# Mutating a nanobody against ribosomal protein L7AE

The target is LSU ribosomal protein L7AE from Bacillales incertae sedis.

Target sequence: MAYDELRRASRRIVGAKAVRRALEAGGVRLVVVARDAEEHVIAPIVALARRTGVPIELVDSMVELGRASGIDVGASVVALPREEE

Starting nanobody, numbered sequentially along the chain: QVQLVESGGGLVQAGGSLRLSCAASGFTSDDDQKYWYRQAPGKEREWVAAINGAGDYTRYADSVKGRFTISRDNAKNTVYLQMNSLKPEDTAVYYCNVLDDRNIARMRHYWGQGTQVTVSA

Modelled complex:
């Protein structure tokens, strides 16, 4: 599940802008999006992840995604960087 | 309406192999990301493998890496899971899953009904 991946990761990329940049650079192995985040925030991320072949997982809420990512606020999208290289 | 039907499960001795199939139908895009999950009795469902729409990027859970291979045949709208070197701890119901992201406001995962895999010692 996405939460197990988030808990084990040593680094996380939080936020739509940062995740988009990371996806463009090709350094992402997983994108996690919150179901209750606004469509206009998520849609470009989903499109880019699909285009670059990065898997997408859904979680129920921004509160849960933020908590699982170790932050005090909600998160609309979080990415996990590739660990290879 | 998206429908996913898994097949290919069964009873196999440890060290053996099985190949699961997941046939998709309905309003699925042939570029939808697809996943395999599994659930052993009394345990939470866990992710096993993922494949992107083009089929050129795959990911695996650590517990199956090197033993399982996910693949897809978009002409048949079918995803496969080749399971080699099976262990008793691989015993579970295996579920196919697709992310329908054509309408972001209604984006969701769809699940099949599952196929049982039993690995005897």
């Amino acid at each position: 599940m996405a939460y197990d991946e988030l808990r084990r990761a040593s680094r996380r990329i939080v936020g739509a802008k940062a995740v988009r940049r990371a996806l463009e650079a090709g350094g992402v192995r997983l994108v996690v999006v919150a179901r209750d985040a606004e469509e206009h925030v998520i849609a470009p991320i989903v499109a880019l992840a699909r285009r670059t072949g990065v898997p997408i997982e859904l979680v129920d809420s921004m509160v849960e995604l933020g908590r699982a990512s170790g932050i005090d606020v909600g998160a609309s999208v979080v990415a996990l960087p590739r660990e290879e290289e | 309406q998206v429908q996913l039907v898994e097949s290919g499960g069964g009873l196999v001795q440890a060290g053996g192999s099985l190949r699961l199939s997941c046939a998709a139908s309905g309003f699925t895009s042939d570029d939808d990301q697809k996943y395999w999950y599994r659930q052993a009795p009394g345990k939470e469902r866990e992710w096993v493998a993922a494949i992107n729409g083009a089929g050129d990027y795959t990911r695996y859970a650590d517990s199956v890496k090197g033993r399982f291979t996910i693949s897809r045949d978009n002409a048949k709208n079918t995803v496969y899971l080749q399971m080699n070197s099976l262990k008793p701890e691989d015993t579970a119901v295996y579920y196919c899953n697709v992310l329908d992201d054509r309408n972001i406001a209604r984006m969701r995962h769809y699940w099949g009904q599952g196929t049982q895999v039993t690995v005897s010692a």

All structures and binding outcomes here are computed predictions, and none comes from an experiment.

## 1. D32F

The CDR1 mutant D32F ranks about level with the starting design, which remains the running best. Aspartate and phenylalanine both only graze target R50, which may explain why the swap matters so little.

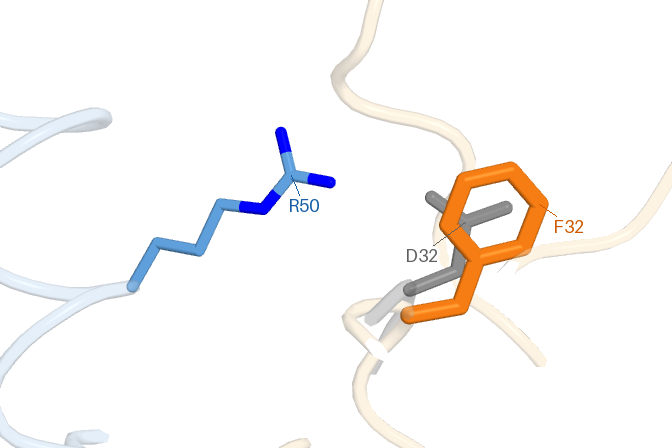
D32F beside target R50, with the old side chain gray, the new one orange and the target blue. The close-ups each come from a single predicted structure, whose polar contacts are dashed; the discussion ignores those that don't recur across predictions.

## 2. Q33F, Y35I, H109V

The calculation disfavors Q33F with Y35I and H109V. In the running best, binder Q33 and Y35 hydrogen-bond to the backbone of target V54 and I56, respectively, and binder H109 rests against target L58. The mutant cannot be placed reliably, perhaps because its nonpolar side chains cannot make those bonds.

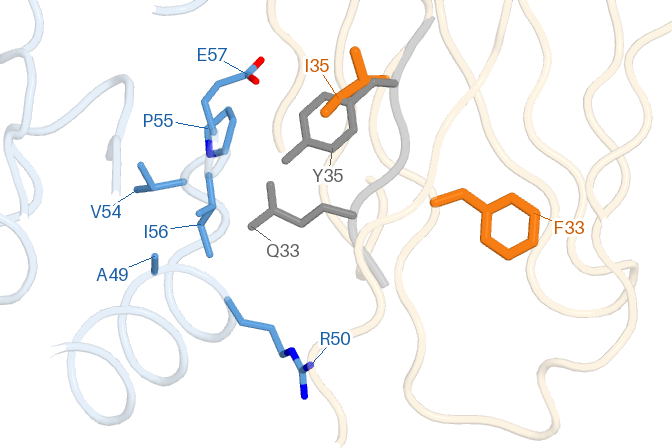
Q33F and Y35I, laid onto the earlier pose, near target V54, P55 and I56.

## 3. D32F, R59N, D101T

Combining D32F, R59N and D101T ranks better and gives a new running best. In CDR2, R59 pairs with target E5 and touches P55, but lies near the positive target R29. Neutral N59 instead meets target G53 and hydrogen-bonds to R82. In CDR3, T101 keeps the contact with target V46 and trades a salt bridge to R50 for packing and a hydrogen bond. Binder F32 makes no lasting contact, while binder Y57 now reaches target R51. Relief of charge repulsion may help, but the individual contributions are unresolved.

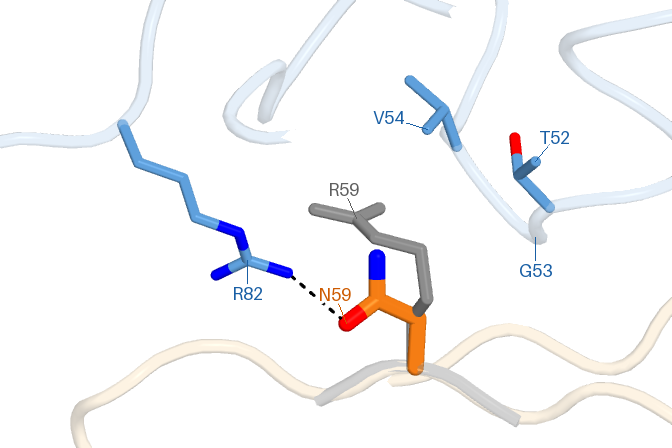
R59N, with the old binder laid onto the new pose, near target G53 and R82.

## 4. A50L, G53A, I104V

The mutant carrying A50L, G53A and I104V ranks worse and is set aside. Beforehand, binder A50 just brushes target G53, binder G53 has no stable partner, and binder I104 covers target helix residues E39, I42, A43 and V46. No dependable pose emerges to show which mutation is responsible.

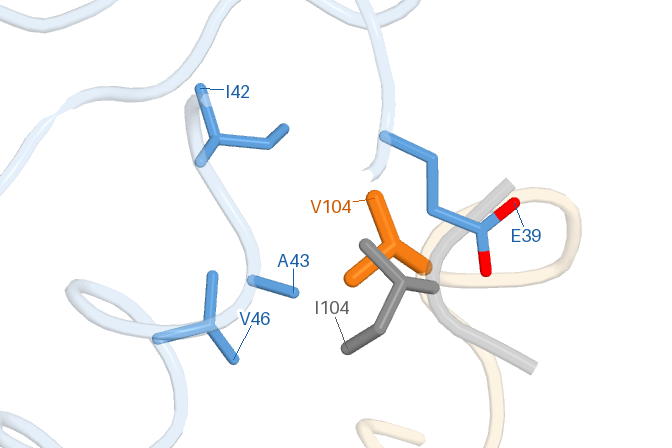
I104V beside target E39, I42, A43 and V46.

## 5. A50L

On its own, A50L is disfavored. The small CDR2 alanine sits just within reach of target G53, and with leucine the binding mode becomes uncertain. The extra bulk may be hard to fit among its present neighbors.

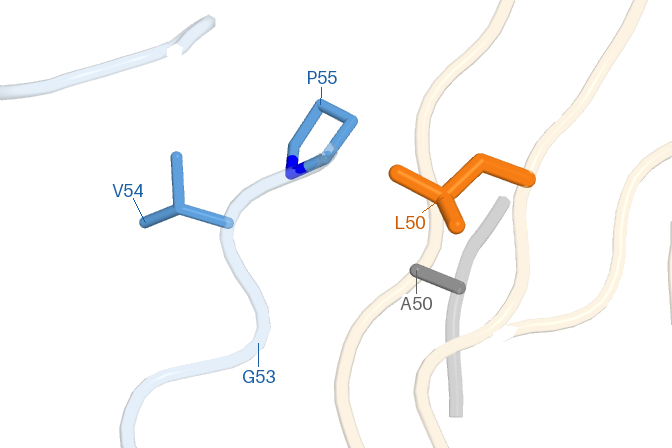
A50L beside target G53, V54 and P55.

## 6. Y35L

Y35L in CDR1 is favored by the calculation and joins the running best. Leucine keeps tyrosine's packing against target P55 but gives up its hydrogen bond to the I56 backbone. Binder Q33 now bonds to that backbone, and binder N59 to that of target G53, although Q33 and H109 lose some packing. The smaller side chain plausibly lets its neighbors settle along the target's main chain.

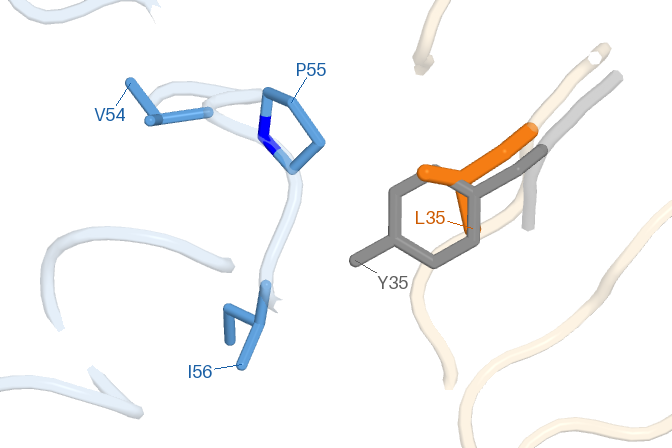
Y35L beside target V54, P55 and I56.

## 7. D31E, N52R, T101R

Together, D31E, N52R and T101R rank far worse. Binder D31 and T101 engage target R50 in the running best, and binder N52 bonds to the backbone of target R51. The mutant has no trustworthy pose, but adding arginines beside these positive residues probably causes repulsion.

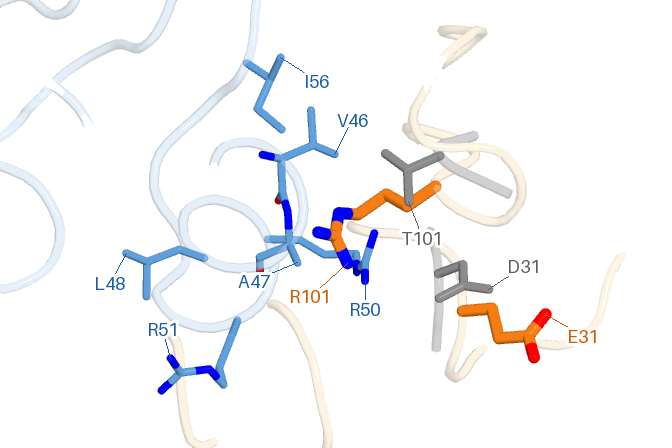
T101R and D31E, laid onto the earlier pose, near target V46, R50 and R51.

## 8. Q33M, N59R, H109R

The set Q33M, N59R and H109R is strongly disfavored. Each original side chain hydrogen-bonds to the target backbone: Q33 at V54 and I56, N59 at G53, and H109 at I56. The new complex is too uncertain to read, though methionine cannot replace glutamine's bonds and the arginines may be too long for these sites.

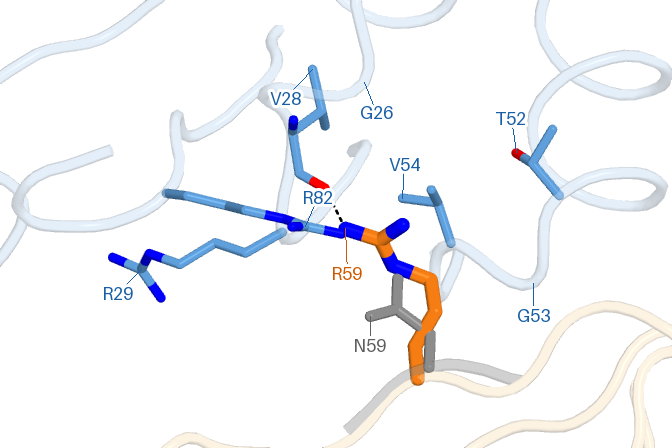
N59R near target R29, G53 and R82.

## 9. D30S, Y57Q, L99P

With D30S, Y57Q and L99P, the design ranks much worse. Before the change, binder D30 skims target R50, Y57 leans on target R51, and L99 lies against target I56. Proline could distort CDR3 and remove hydrophobic contact, but there is no reliable pose to confirm this.

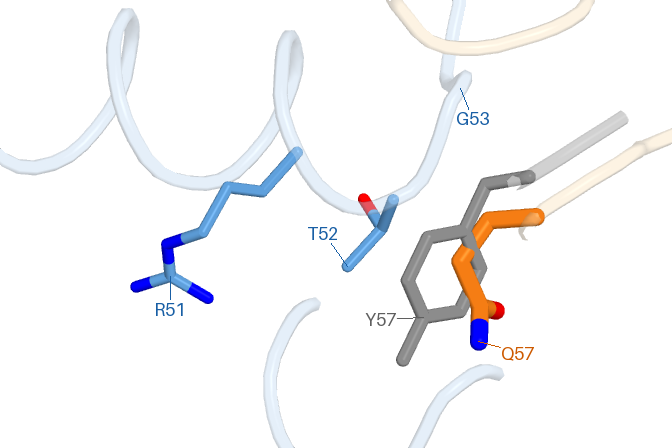
Y57Q beside target R51, T52 and G53.

## 10. A50L, N52E, I104V

The calculation strongly favors A50L with N52E and I104V, and all three are carried forward. Binder L50 extends alanine's contact with target G53 across V54 and P55. Position 52 leaves target R51 to form a salt bridge with R50, which also gains hydrogen bonds from the backbone of binder D30 and D31. Binder V104 stays on the target helix but loses V46.

Since A50L alone is disfavored in mutant 5, its effect may depend on neighbors such as binder L35 or E52, both absent there.

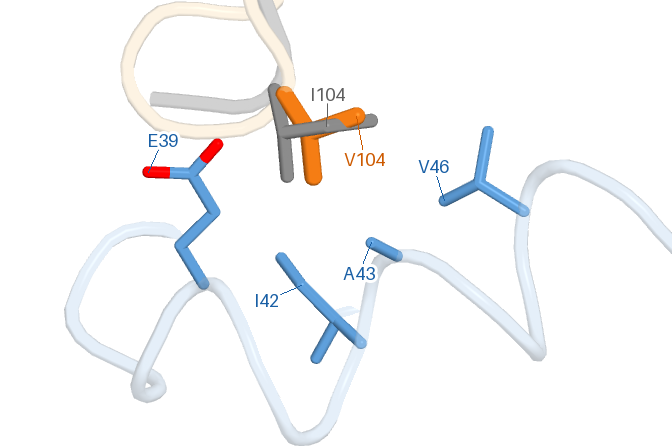
I104V against target E39, I42, A43 and V46.

## 11. D56Y

D56Y in CDR2 ranks worse than the new running best. Neither side chain holds a contact with the target, so the contacts do not explain the result.

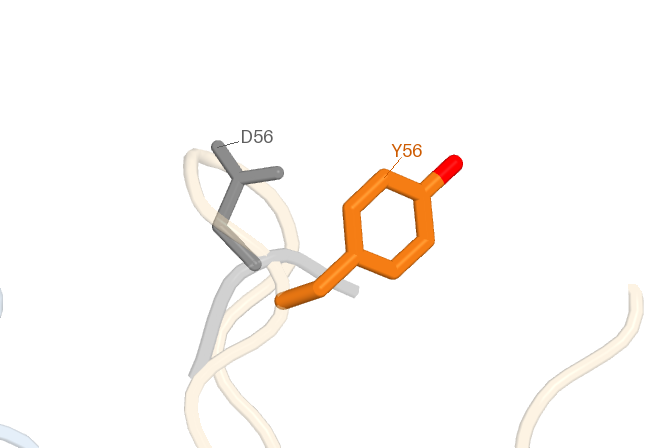
D56Y, with no target residue close enough to draw.

## 12. Q33L, Y57A, A105H

Introducing Q33L, Y57A and A105H gives a far worse ranking. In the running best, binder Q33 bonds to the backbone of target V54 and I56, Y57 touches target R51, and A105 only grazes target R35 and E39. The mutant's placement is unresolved. Losing the glutamine amide is a plausible cause, as in mutants 2 and 8, though none of these changes Q33 alone.

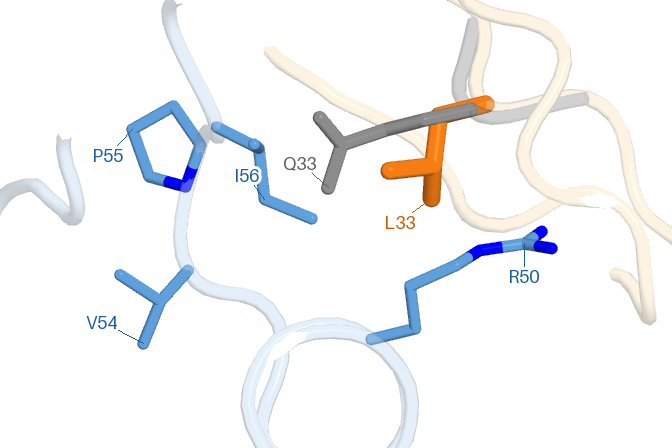
Q33L, laid onto the earlier pose, near target V54, P55 and I56.

## 13. L50A, E52N, Y57I

The reversions L50A and E52N, joined by Y57I, are heavily disfavored. Binder A50 reaches only target G53, N52 returns to target R51, and I57 meets target T52. Target R50 loses its salt bridge to binder E52 and its bonds to the D30 and D31 backbone. Since V104 remains, this suggests that binder L50 and E52 matter to the earlier gain, although Y57I may share the blame.

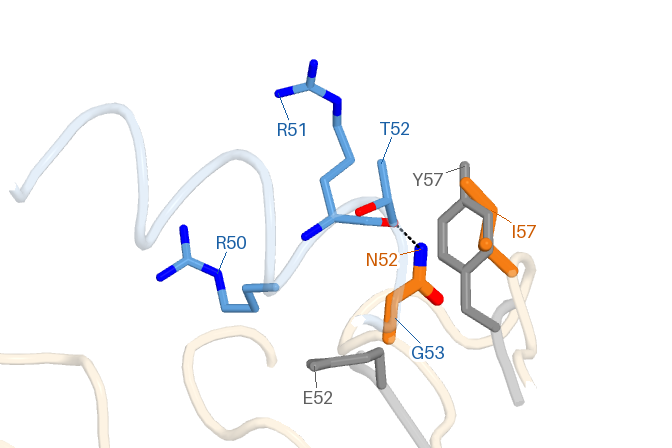
Y57I and E52N near target R50, R51 and T52.

## 14. Y57A

Y57A alone leaves the ranking essentially unchanged, and the running best keeps tyrosine. Alanine loses the packing against target R51, so that contact appears dispensable. The drop in mutant 12 therefore more likely comes from Q33L or A105H.

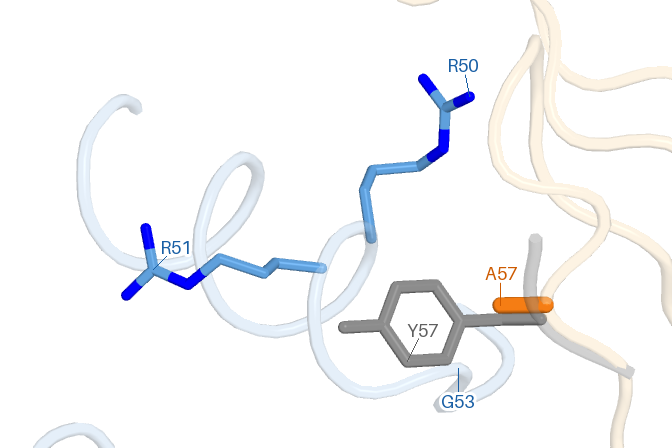
Y57A near target R50, R51 and G53.

## 15. Y57R, N59I, H109S

The mutant with Y57R, N59I and H109S ranks far worse. Binder R57 gains a bond to the backbone of target T52, but I59 and S109 lose the bonds to target G53 and I56, and serine hardly reaches target L58. Binder Q33 also loses its bond to target V54. The depleted hydrogen-bond network probably outweighs the new contacts.

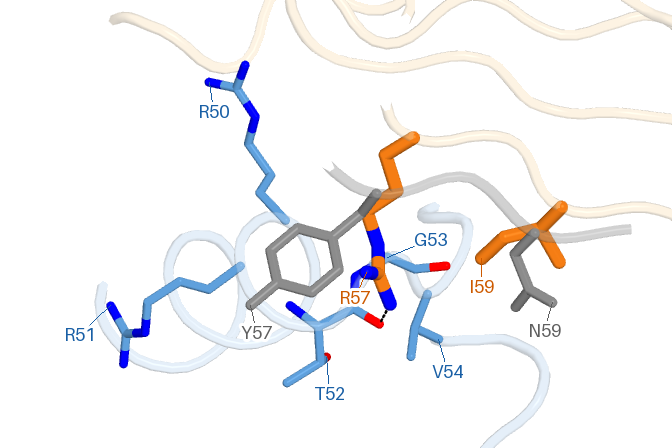
Y57R and N59I near target R51, T52, G53 and V54.

## 16. L35Q, Y57Q, L99T

L35Q with Y57Q and L99T is strongly disfavored by the calculation. Binder Q57 spreads over target R51, T52 and G53, but Q35 and T99 retain little of the leucines' contact with target P55 and I56. Packing on target V54 and L58 also slips. Polar side chains seem poorly suited to covering this hydrophobic patch.

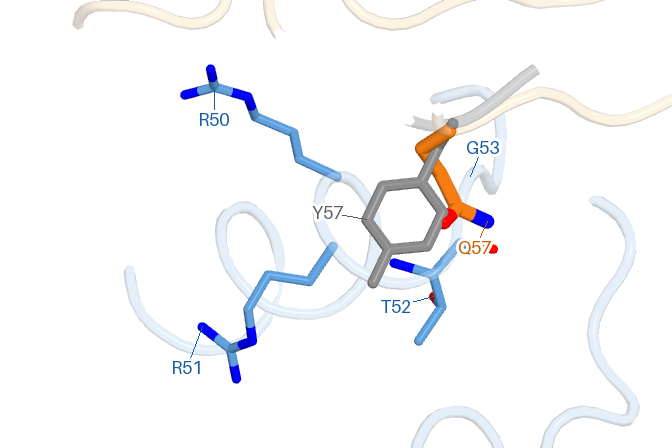
Y57Q near target R50, R51, T52 and G53.

## The final design

Mutant 10 is the overall best and ranks far better than the start. It carries D32F, Y35L, A50L, N52E, R59N, D101T and I104V, and its interface is predicted with confidence.

Final sequence: QVQLVESGGGLVQAGGSLRLSCAASGFTSDDFQKLWYRQAPGKEREWVALIEGAGDYTNYADSVKGRFTISRDNAKNTVYLQMNSLKPEDTAVYYCNVLDTRNVARMRHYWGQGTQVTVSA

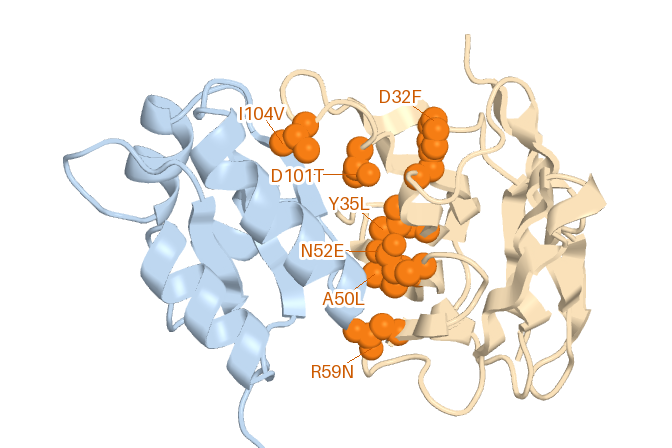
The final complex, with the target pale blue, the binder pale orange and the side chains that differ from the start as orange spheres.

## What the target wants

Along the target backbone from G53 to I56, the predictions favor hydrogen-bonding side chains, supplied by binder Q33, N59 and H109. Beside them they favor hydrophobic cover: binder L35, L50 and L99 over the same stretch, with L50 apparently dependent on its neighbors. Binder V104 and M107 extend the packing to the target helix and L58, and framework Y37 meets target M1 and E57, though M107 and Y37 are never varied.

Around target R50, the favored arrangement is acidic or small and polar: binder D31, E52 and T101. The tyrosine at binder position 57 appears optional.

The calculation disfavors mutants that put arginine near target R50, R51 or R82, remove the side chains that bond to the target backbone, or make binder positions 35 and 99 polar. Most of this evidence comes from combined mutations, so it supports these patterns more firmly than any single residue choice.